Engineer: The target is gamma-L-glutamyl-butirosin B gamma-glutamyl cyclotransferase from Bacillota: MTKKIFVYGSLMEDLFNHEKYLKGKVISRKYARTKGELYHLTKCGYPAMIEGTDYICGELIEVCDYENTLKELDAMEHFFGEGNPNNEYNRKIIKVQLLDNGKEELANAYIYNAKDMLELKQNNPYIKNGDWRSFLEKKKLQIKALA

The starting nanobody, numbered sequentially along its chain: QVQLVESGGGLVQAGDSLRLSCAASGRGIGQSTFAWFRQAPGKEREFVAAIIWFADVTYYADSVRGRFTISKDNAKNTVNLRMNSLKSEDTAIYYCAATPYTDVDLIRPRESYSYWGQGTQVTVSS

Co-folded model of the target and the binder:
């Protein structure tokens, strides 16, 4: 039995958490988008998706060993169960749209549990095009230019 | 949210080489800055070298430039310090540290680093 996950941050192909948690487990990977708003958490170094009307770019993945993989991802994302106020991210089923054919699918995704929405928006860069990979590449170029 | 464990310290003679390793685990490693600091007896903990992981940009203290090399290993999630041409002045406890900050003026101060290993002793005899 295969299950699908939408990833938009460090779990994307070739990014750090993909290597640790998903390498060798991905059966299929397709580019997709979903509606939301994306921030870079400057003090944490990883992104936060919240509900919204812009688009977030990511990958729809199907994995083997789904039960164990999801348990590891839940632990890494600090998802302790539905409705837990201490969750850092909430795992939810969302609708995503495949970029190659426009078809919509359901997937699990980790949605940031913002405790203070004003603090989130004031202290963290908004990623307007919803593309965290390109945000990192721009940041990398800026760092190299100053070095 | 980052855990760090150093290894590779030991007793060596002046002129020898030694390789320290820092095993990193946790979220945000790929978007973090990792550094080595050291503390000799009676001295403050001082900056040795740093690497901004995703950018592969490195910084060195003047006292070690040209002798020490900091690097990363993506497959093992380690930050390594290769120390060549060791001197007795290099004797210290070496600490691995991490910070989410990448600004150039935040790389060297120890106060920028939130995560620390427990340290590994390097002793260079003459």
């Amino acid at each position: 039995m295969t299950k699908k996950i939408f990833v938009y941050g460090s779990l994307m192909e070739d990014l750090f958490n993909h290597e640790k948690y998903l390498k060798g487990k991905v059966i299929s990977r397709k580019y997709a988008r979903t509606k939301g708003e994306l921030y870079h958490l400057t003090k944490c170094g990883y992104p936060a998706m919240i509900e919204g009307t812009d688009y977030i770019c990511g990958e729809l993945i199907e994995v083997c060993d789904y039960e164990n993989t999801l348990k590891e991802l839940d632990a890494m994302e600090h998802f302790f169960g539905e409705g837990n106020p201490n969750n850092e991210y909430n795992r939810k089923i969302i609708k995503v749209q495949l970029l190659d054919n426009g078809k919509e699918e359901l997937a699990n995704a980790y949605i940031y549990n913002a405790k203070d929405m004003l603090e989130l928006k004031q202290n963290n860069p908004y990623i307007k095009n919803g593309d965290w990979r390109s945000f990192l590449e721009k940041k990398k170029l800026q760092i190299k230019a100053l070095a | 949210q980052v855990q760090l464990v150093e290894s590779g310290g030991g007793l060596v003679q002046a002129g020898d080489s030694l390789r320290l390793s820092c095993a990193a685990s946790g979220r945000g490693i790929g978007q973090s800055t990792f550094a080595w600091f050291r503390q000799a007896p009676g001295k403050e903990r001082e900056f040795v070298a740093a690497i901004i992981w995703f950018a592969d940009v490195t910084y060195y203290a003047d006292s070690v430039r040209g002798r020490f090399t900091i690097s990363k290993d993506n497959a093992k999630n380690t930050v390594n310090l290769r120390m060549n041409s060791l001197k007795s002045e290099d004797t210290a406890i070496y600490y691995c540290a991490a910070t989410p900050y990448t600004d150039v003026d935040l790389i060297r101060p120890r106060e920028s680093y939130s995560y620390w290993g427990q340290g590994t002793q390097v002793t260079v005899s003459s």

Analyst: Every structure and binding outcome here is a computed prediction, not a measurement.

Engineer: What happens to binding when the nanobody carries Y59I+P100S?

Analyst: Binding probably deteriorates. Y59 in CDR2 only grazes the target's A147, while P100 in CDR3 rests against its K43. The variant has no reliable pose, so neither mutation can be singled out. The starting sequence remains the working design.

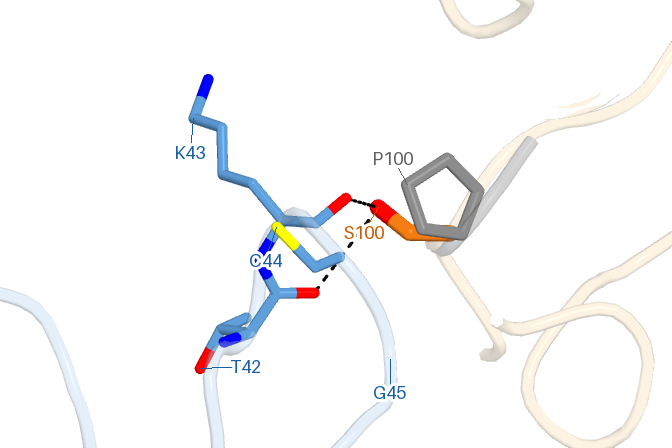
P100S near the target's T42, K43, C44 and G45, with the old side chain gray, the new one orange and target residues blue. These views use one predicted model apiece and draw its polar contacts as dashes; some don't hold up in repeat predictions, and the text doesn't count them.

Engineer: Does G28A make it a weaker binder?

Analyst: No, it is predicted to be much stronger. In CDR1, G28 brushes the target's N17, C44 and Y46, and alanine only brushes C44. The gains lie elsewhere: the binder's R27 forms a backbone hydrogen bond to target N17, and its P100 and Y101 pack against target C44 and T42, respectively. Alanine permits fewer backbone shapes than glycine, so it may steady the loop. G28A joins the working design.

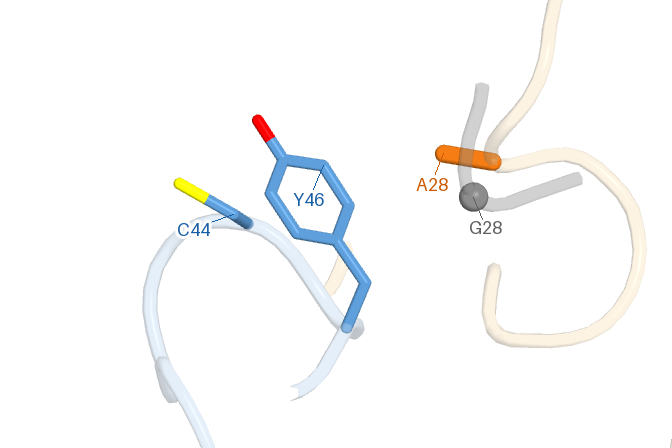
G28A beside the target's C44 and Y46.

Engineer: Is A28P+I29L likely to gain or lose affinity?

Analyst: Likely to lose a great deal. In the working design, A28 lies by the target's C44 and I29 packs against its F16. The variant finds no dependable placement. Proline may force an unsuitable bend in CDR1, or leucine may fit the aromatic ring less well. Neither is kept.

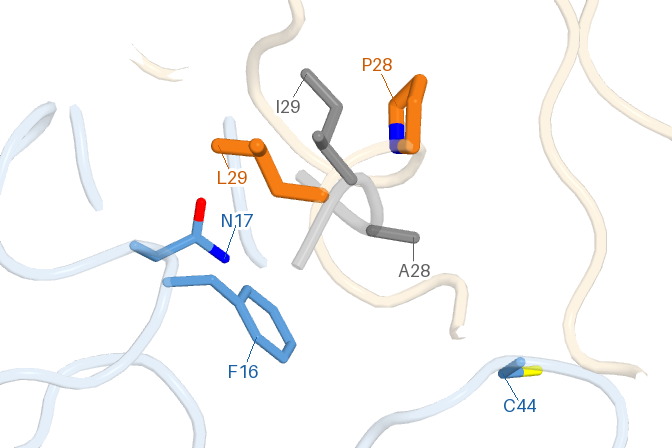
A28P+I29L with the target's F16, N17 and C44.

Engineer: Is G26L+Y101S a stronger binder than the working design?

Analyst: No, it is predicted to be far weaker. G26 in CDR1 skims the target's F16 and K20, and Y101 in CDR3 lies against its T42 and K43. Neither replacement holds a steady contact. The binder gains hydrogen bonds to target H78 and K139 but loses some packing on W132, I143 and A147. Serine may be too short to replace the ring, though leucine could also contribute.

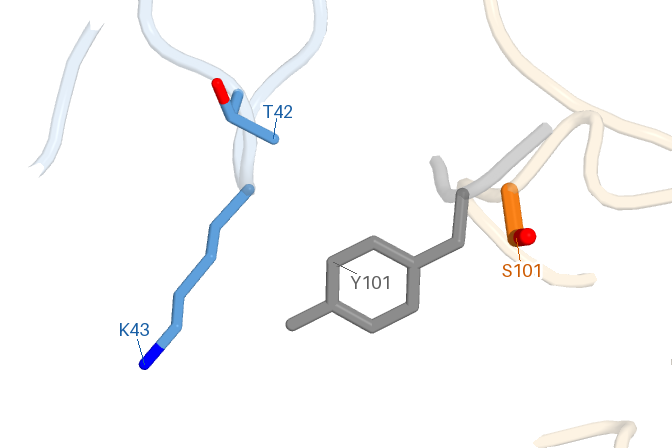
Y101S beside the target's T42 and K43.

Engineer: Is I52W+Y101H bad news for binding?

Analyst: Yes, very bad news in the prediction. I52 in CDR2 makes a hydrophobic contact with the target's I143, and Y101 covers its T42 and K43. No trustworthy pose emerges for the variant. Tryptophan could crowd the helix carrying I143, and histidine offers a smaller, more polar ring, but their effects cannot be separated.

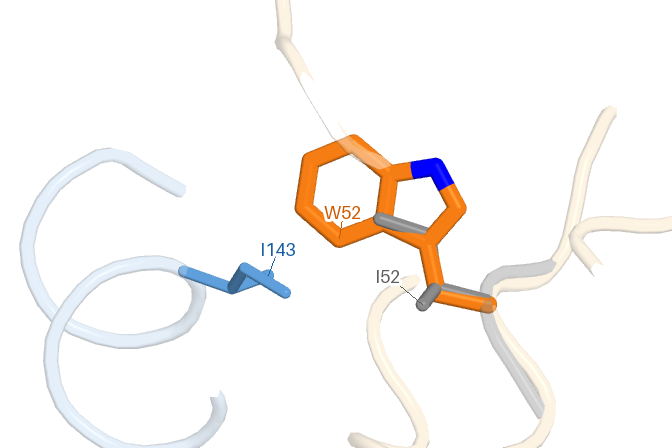
I52W by the target's I143, with the variant laid onto the earlier design's pose.

Engineer: What happens to binding with R27L+P100Y?

Analyst: It probably deteriorates sharply. The binder's R27 forms a salt bridge with target E88, hydrogen-bonds to Y46 and the M76 backbone, and packs against both residues. Leucine cannot supply that charge or those side-chain hydrogen bonds. Tyrosine also adds bulk where P100 meets target K43 and C44. The variant's pose is uncertain, so losing the arginine is only a plausible cause.

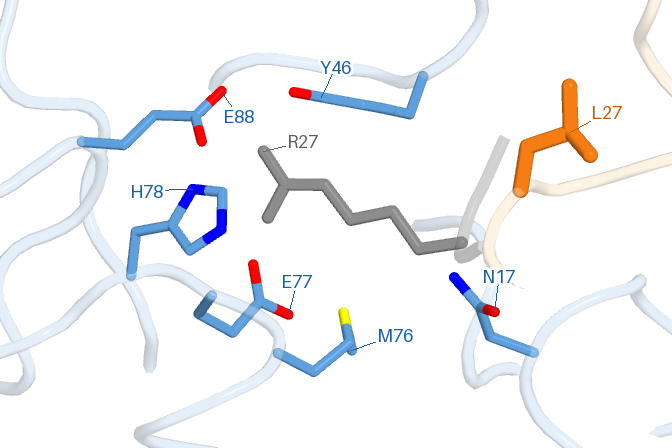
R27L among the target's N17, Y46, M76, E77, H78 and E88.

Engineer: Does Q31G+D105E weaken the binder?

Analyst: Yes, it is expected to be weaker. Q31 in CDR1 packs against the target's G45 and W132, whereas glycine barely reaches F16 and G45. CDR3 position 105 has no stable target contact with either acid. The binder's R27 gains a salt bridge to target E77, but its Y101 loses target T42. The emptied space at 31 seems the likelier problem.

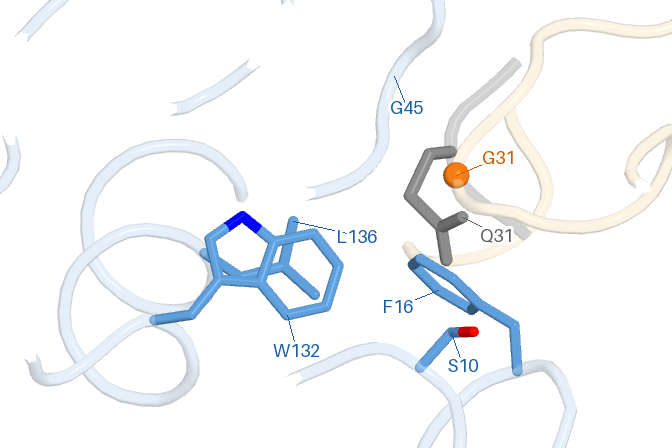
Q31G with the target's S10, F16, G45, W132 and L136.

Engineer: Should G26S+Q31T gain or lose affinity?

Analyst: It is likely to gain. Threonine keeps glutamine's packing on the target's G45 and W132, adds F16 and L136, and hydrogen-bonds to the G45 backbone. Its methyl and hydroxyl groups seem suited to a hydrophobic patch with an available backbone partner. The binder's A28 also settles against G45, although its framework N77 loses target F16 and its P100 loses target C44. S26 makes no lasting contact, which points toward threonine without isolating it. Both mutations enter the working design.

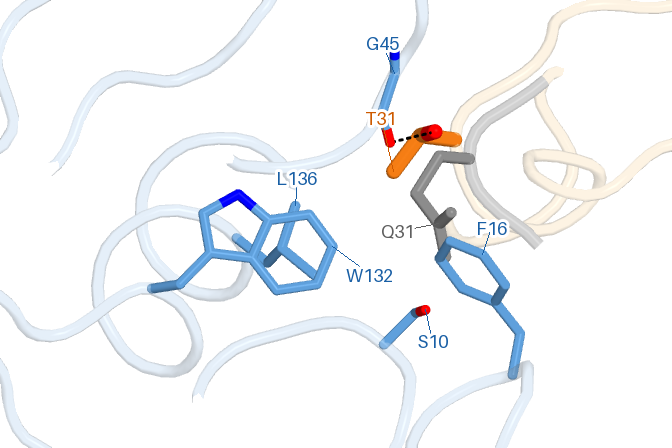
Q31T with the target's S10, F16, G45, W132 and L136.

Engineer: Is T31G stronger than that working design?

Analyst: No, the prediction is far weaker. Glycine loses the hydrogen bond and the packing, leaving only glancing contact with the target's F16, C44 and G45. The binder's A28, Y101 and T102 also lose contacts, despite a new salt bridge from its R27 to target E77. This single mutation shows that T31 matters, perhaps by helping seat both CDR1 and CDR3.

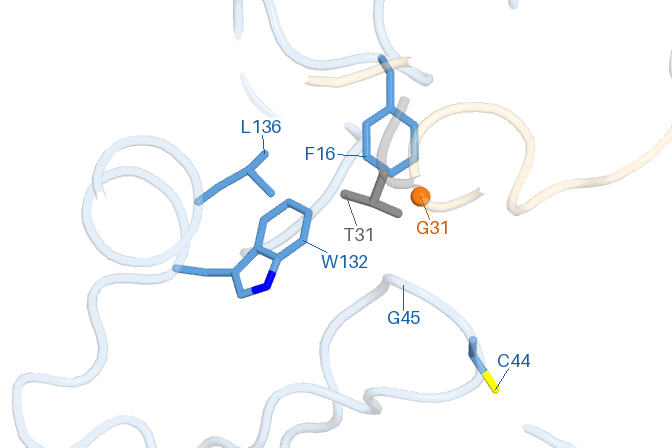
T31G among the target's F16, C44, G45, W132 and L136.

Engineer: Is F54W bad news for binding?

Analyst: Yes, binding is predicted to fall. F54 in CDR2 lies along a target helix, against K139, K140 and I143. Tryptophan trades K140 for L136, while the binder's T31 loses L136 and its Y101 and T102 lose packing on target T42 and K139. The larger ring appears to disturb neighboring contacts, so F54 stays for now.

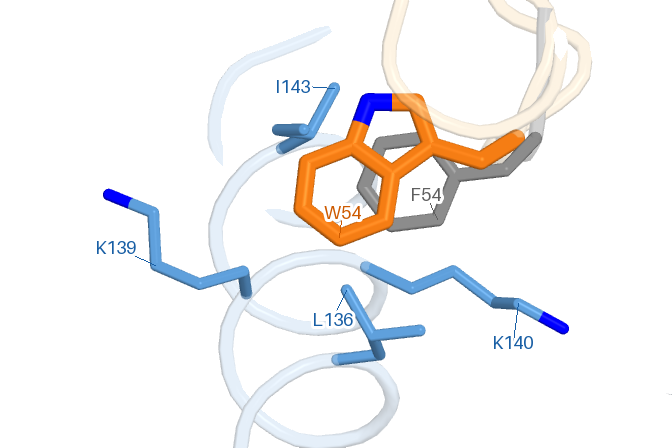
F54W beside the target's L136, K139, K140 and I143.

Engineer: What does R27D+T31I do to binding?

Analyst: Binding probably drops steeply. Aspartate puts a short, negative side chain where arginine pairs with the target's negative E88. Isoleucine keeps threonine's branching but lacks the hydroxyl that bonds to the target's G45 backbone. Either could hurt, and the variant has no credible pose to distinguish them.

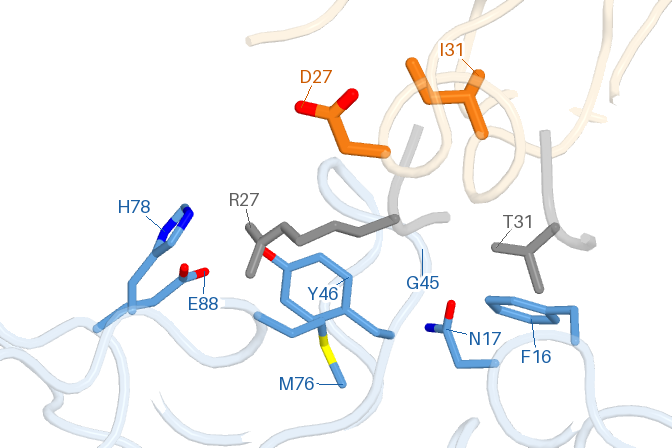
R27D+T31I laid onto the earlier design's pose, with the target's F16, N17, G45, Y46, M76, H78 and E88.

Engineer: Does F54L+P100G make a weaker binder?

Analyst: No, a stronger one is predicted. Leucine keeps the packing on the target's K139 and K140 but gives up I143. Glycine replaces proline's packing on target K43 with a hydrogen bond between the two backbones, perhaps helped by its flexibility and the amide hydrogen that proline lacks. The binder's A55 also reaches target K144, and its T102 hydrogen-bonds to K139. The credit belongs to the pair, and both join the working design.

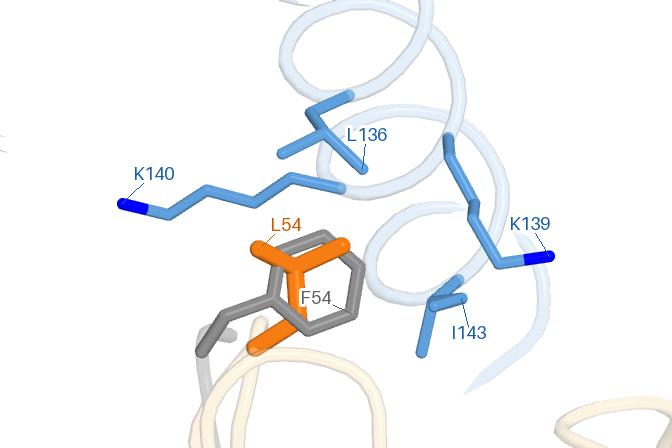
F54L beside the target's L136, K139, K140 and I143.

Engineer: On this new background, is T31G likely to gain or lose affinity?

Analyst: Likely to lose heavily again. Glycine only grazes the target's F16 and G45, giving up W132, L136 and the hydrogen bond. The binder's A28 and V57 also come away from target G45 and K144, respectively. The altered CDR2 and CDR3 apparently cannot compensate.

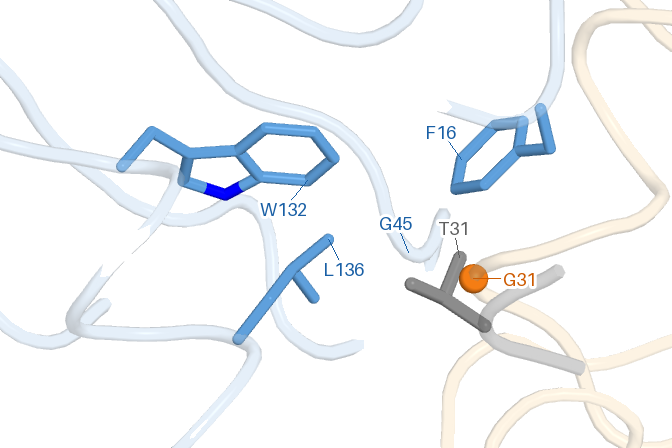
T31G with the target's F16, G45, W132 and L136.

Engineer: Does A28E+Y101F bind more strongly than the working design?

Analyst: No, it is modelled as much weaker. Glutamate keeps alanine's contact with the target's G45, adds Y46 and hydrogen-bonds to S10. Phenylalanine packs on target T42 and K43 as tyrosine does. The binder's V57 loses target K144, but the contacts do not really explain so large a drop. Partly burying the glutamate's charge is one possible cost.

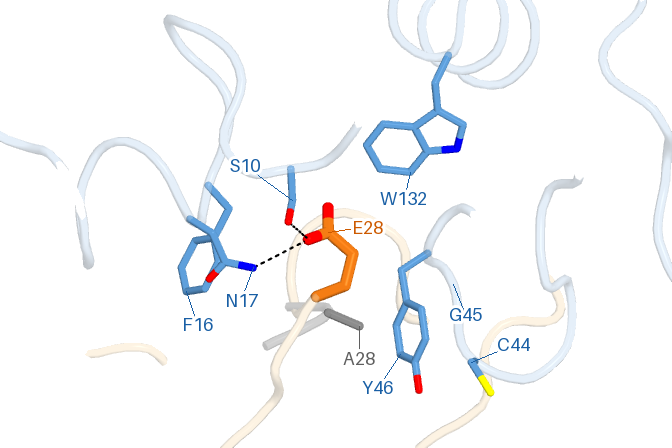
A28E among the target's S10, F16, N17, C44, G45, Y46 and W132.

Engineer: Is T31N+T102I bad news?

Analyst: Yes, a large loss of binding is expected. Asparagine retains the hydrogen bond to the target's G45 and the packing on F16 and G45, but misses W132 and L136. In CDR3, isoleucine still packs on target K139 and I143 but cannot make threonine's hydrogen bond to K139. Each replacement preserves only part of what threonine does, so either may contribute.

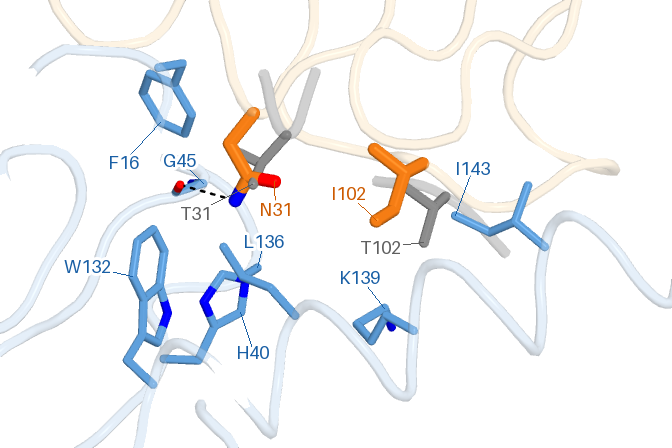
T31N+T102I with the target's F16, H40, G45, W132, L136, K139 and I143.

Engineer: What happens to binding with T31G+Y101W?

Analyst: It probably deteriorates greatly. Glycine again barely meets the target's F16 and G45. Tryptophan leaves tyrosine's place on target T42 and K43 for H40 and K139, and the binder's T102 loses its hydrogen bond to K139. T31G alone already causes a large predicted loss, so tryptophan offers no rescue, but its own effect is unclear.

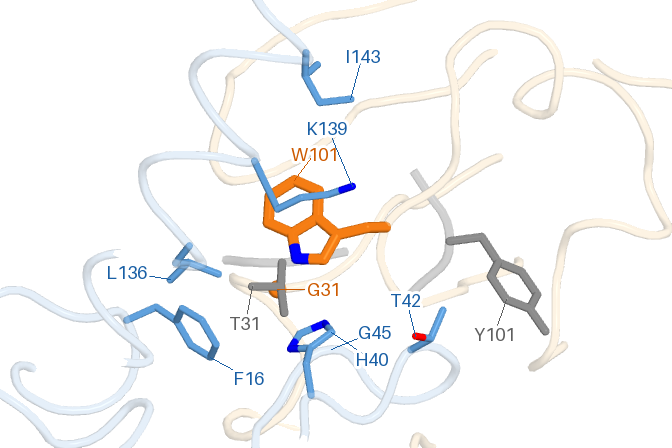
T31G+Y101W with the target's F16, H40, T42, G45, L136, K139 and I143.

Engineer: Which design is best overall?

Analyst: The one carrying G26S+G28A+Q31T+F54L+P100G, which has a confidently modelled interface and is predicted to bind far better than the start.

Its sequence is: QVQLVESGGGLVQAGDSLRLSCAASSRAIGTSTFAWFRQAPGKEREFVAAIIWLADVTYYADSVRGRFTISKDNAKNTVNLRMNSLKSEDTAIYYCAATGYTDVDLIRPRESYSYWGQGTQVTVSS

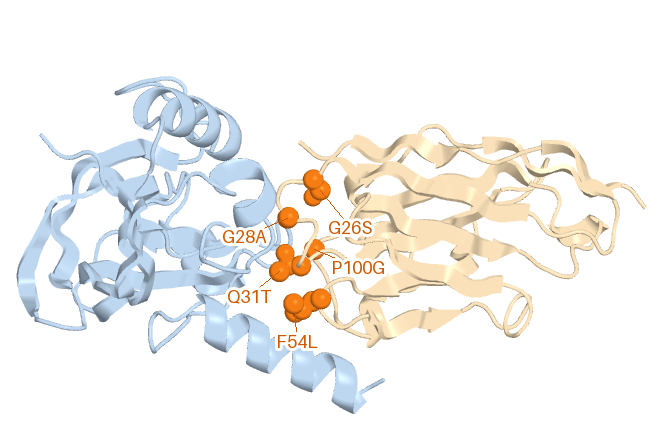
The final complex, with the target pale blue, the binder pale orange and side chains that differ from the start as orange spheres.

Engineer: What does this target want from a binder?

Analyst: In CDR1, the predictions favor a long, positive arginine at 27 to reach the target's Y46, M76 and E88, a small alanine at 28, and a hydrophobic isoleucine at 29 against target F16. Position 31 does best with threonine, which bonds to the target's G45 backbone while packing against F16, W132 and L136. Single mutations most directly support the choices at 28 and 31.

In CDR2, they favor modest aliphatic side chains, I52, L54, A55 and V57, along the target's stretch from K139 to A147. In CDR3, they favor glycine at 100 for a backbone bond with target K43, tyrosine at 101 against target T42 and K43, and threonine at 102 to bond with target K139.

The clearest things to avoid are glycine at 28 or 31 and tryptophan at 54. Replacing R27 or Y101, or putting proline or glutamate at 28, also fares poorly in the predictions, though always alongside another mutation.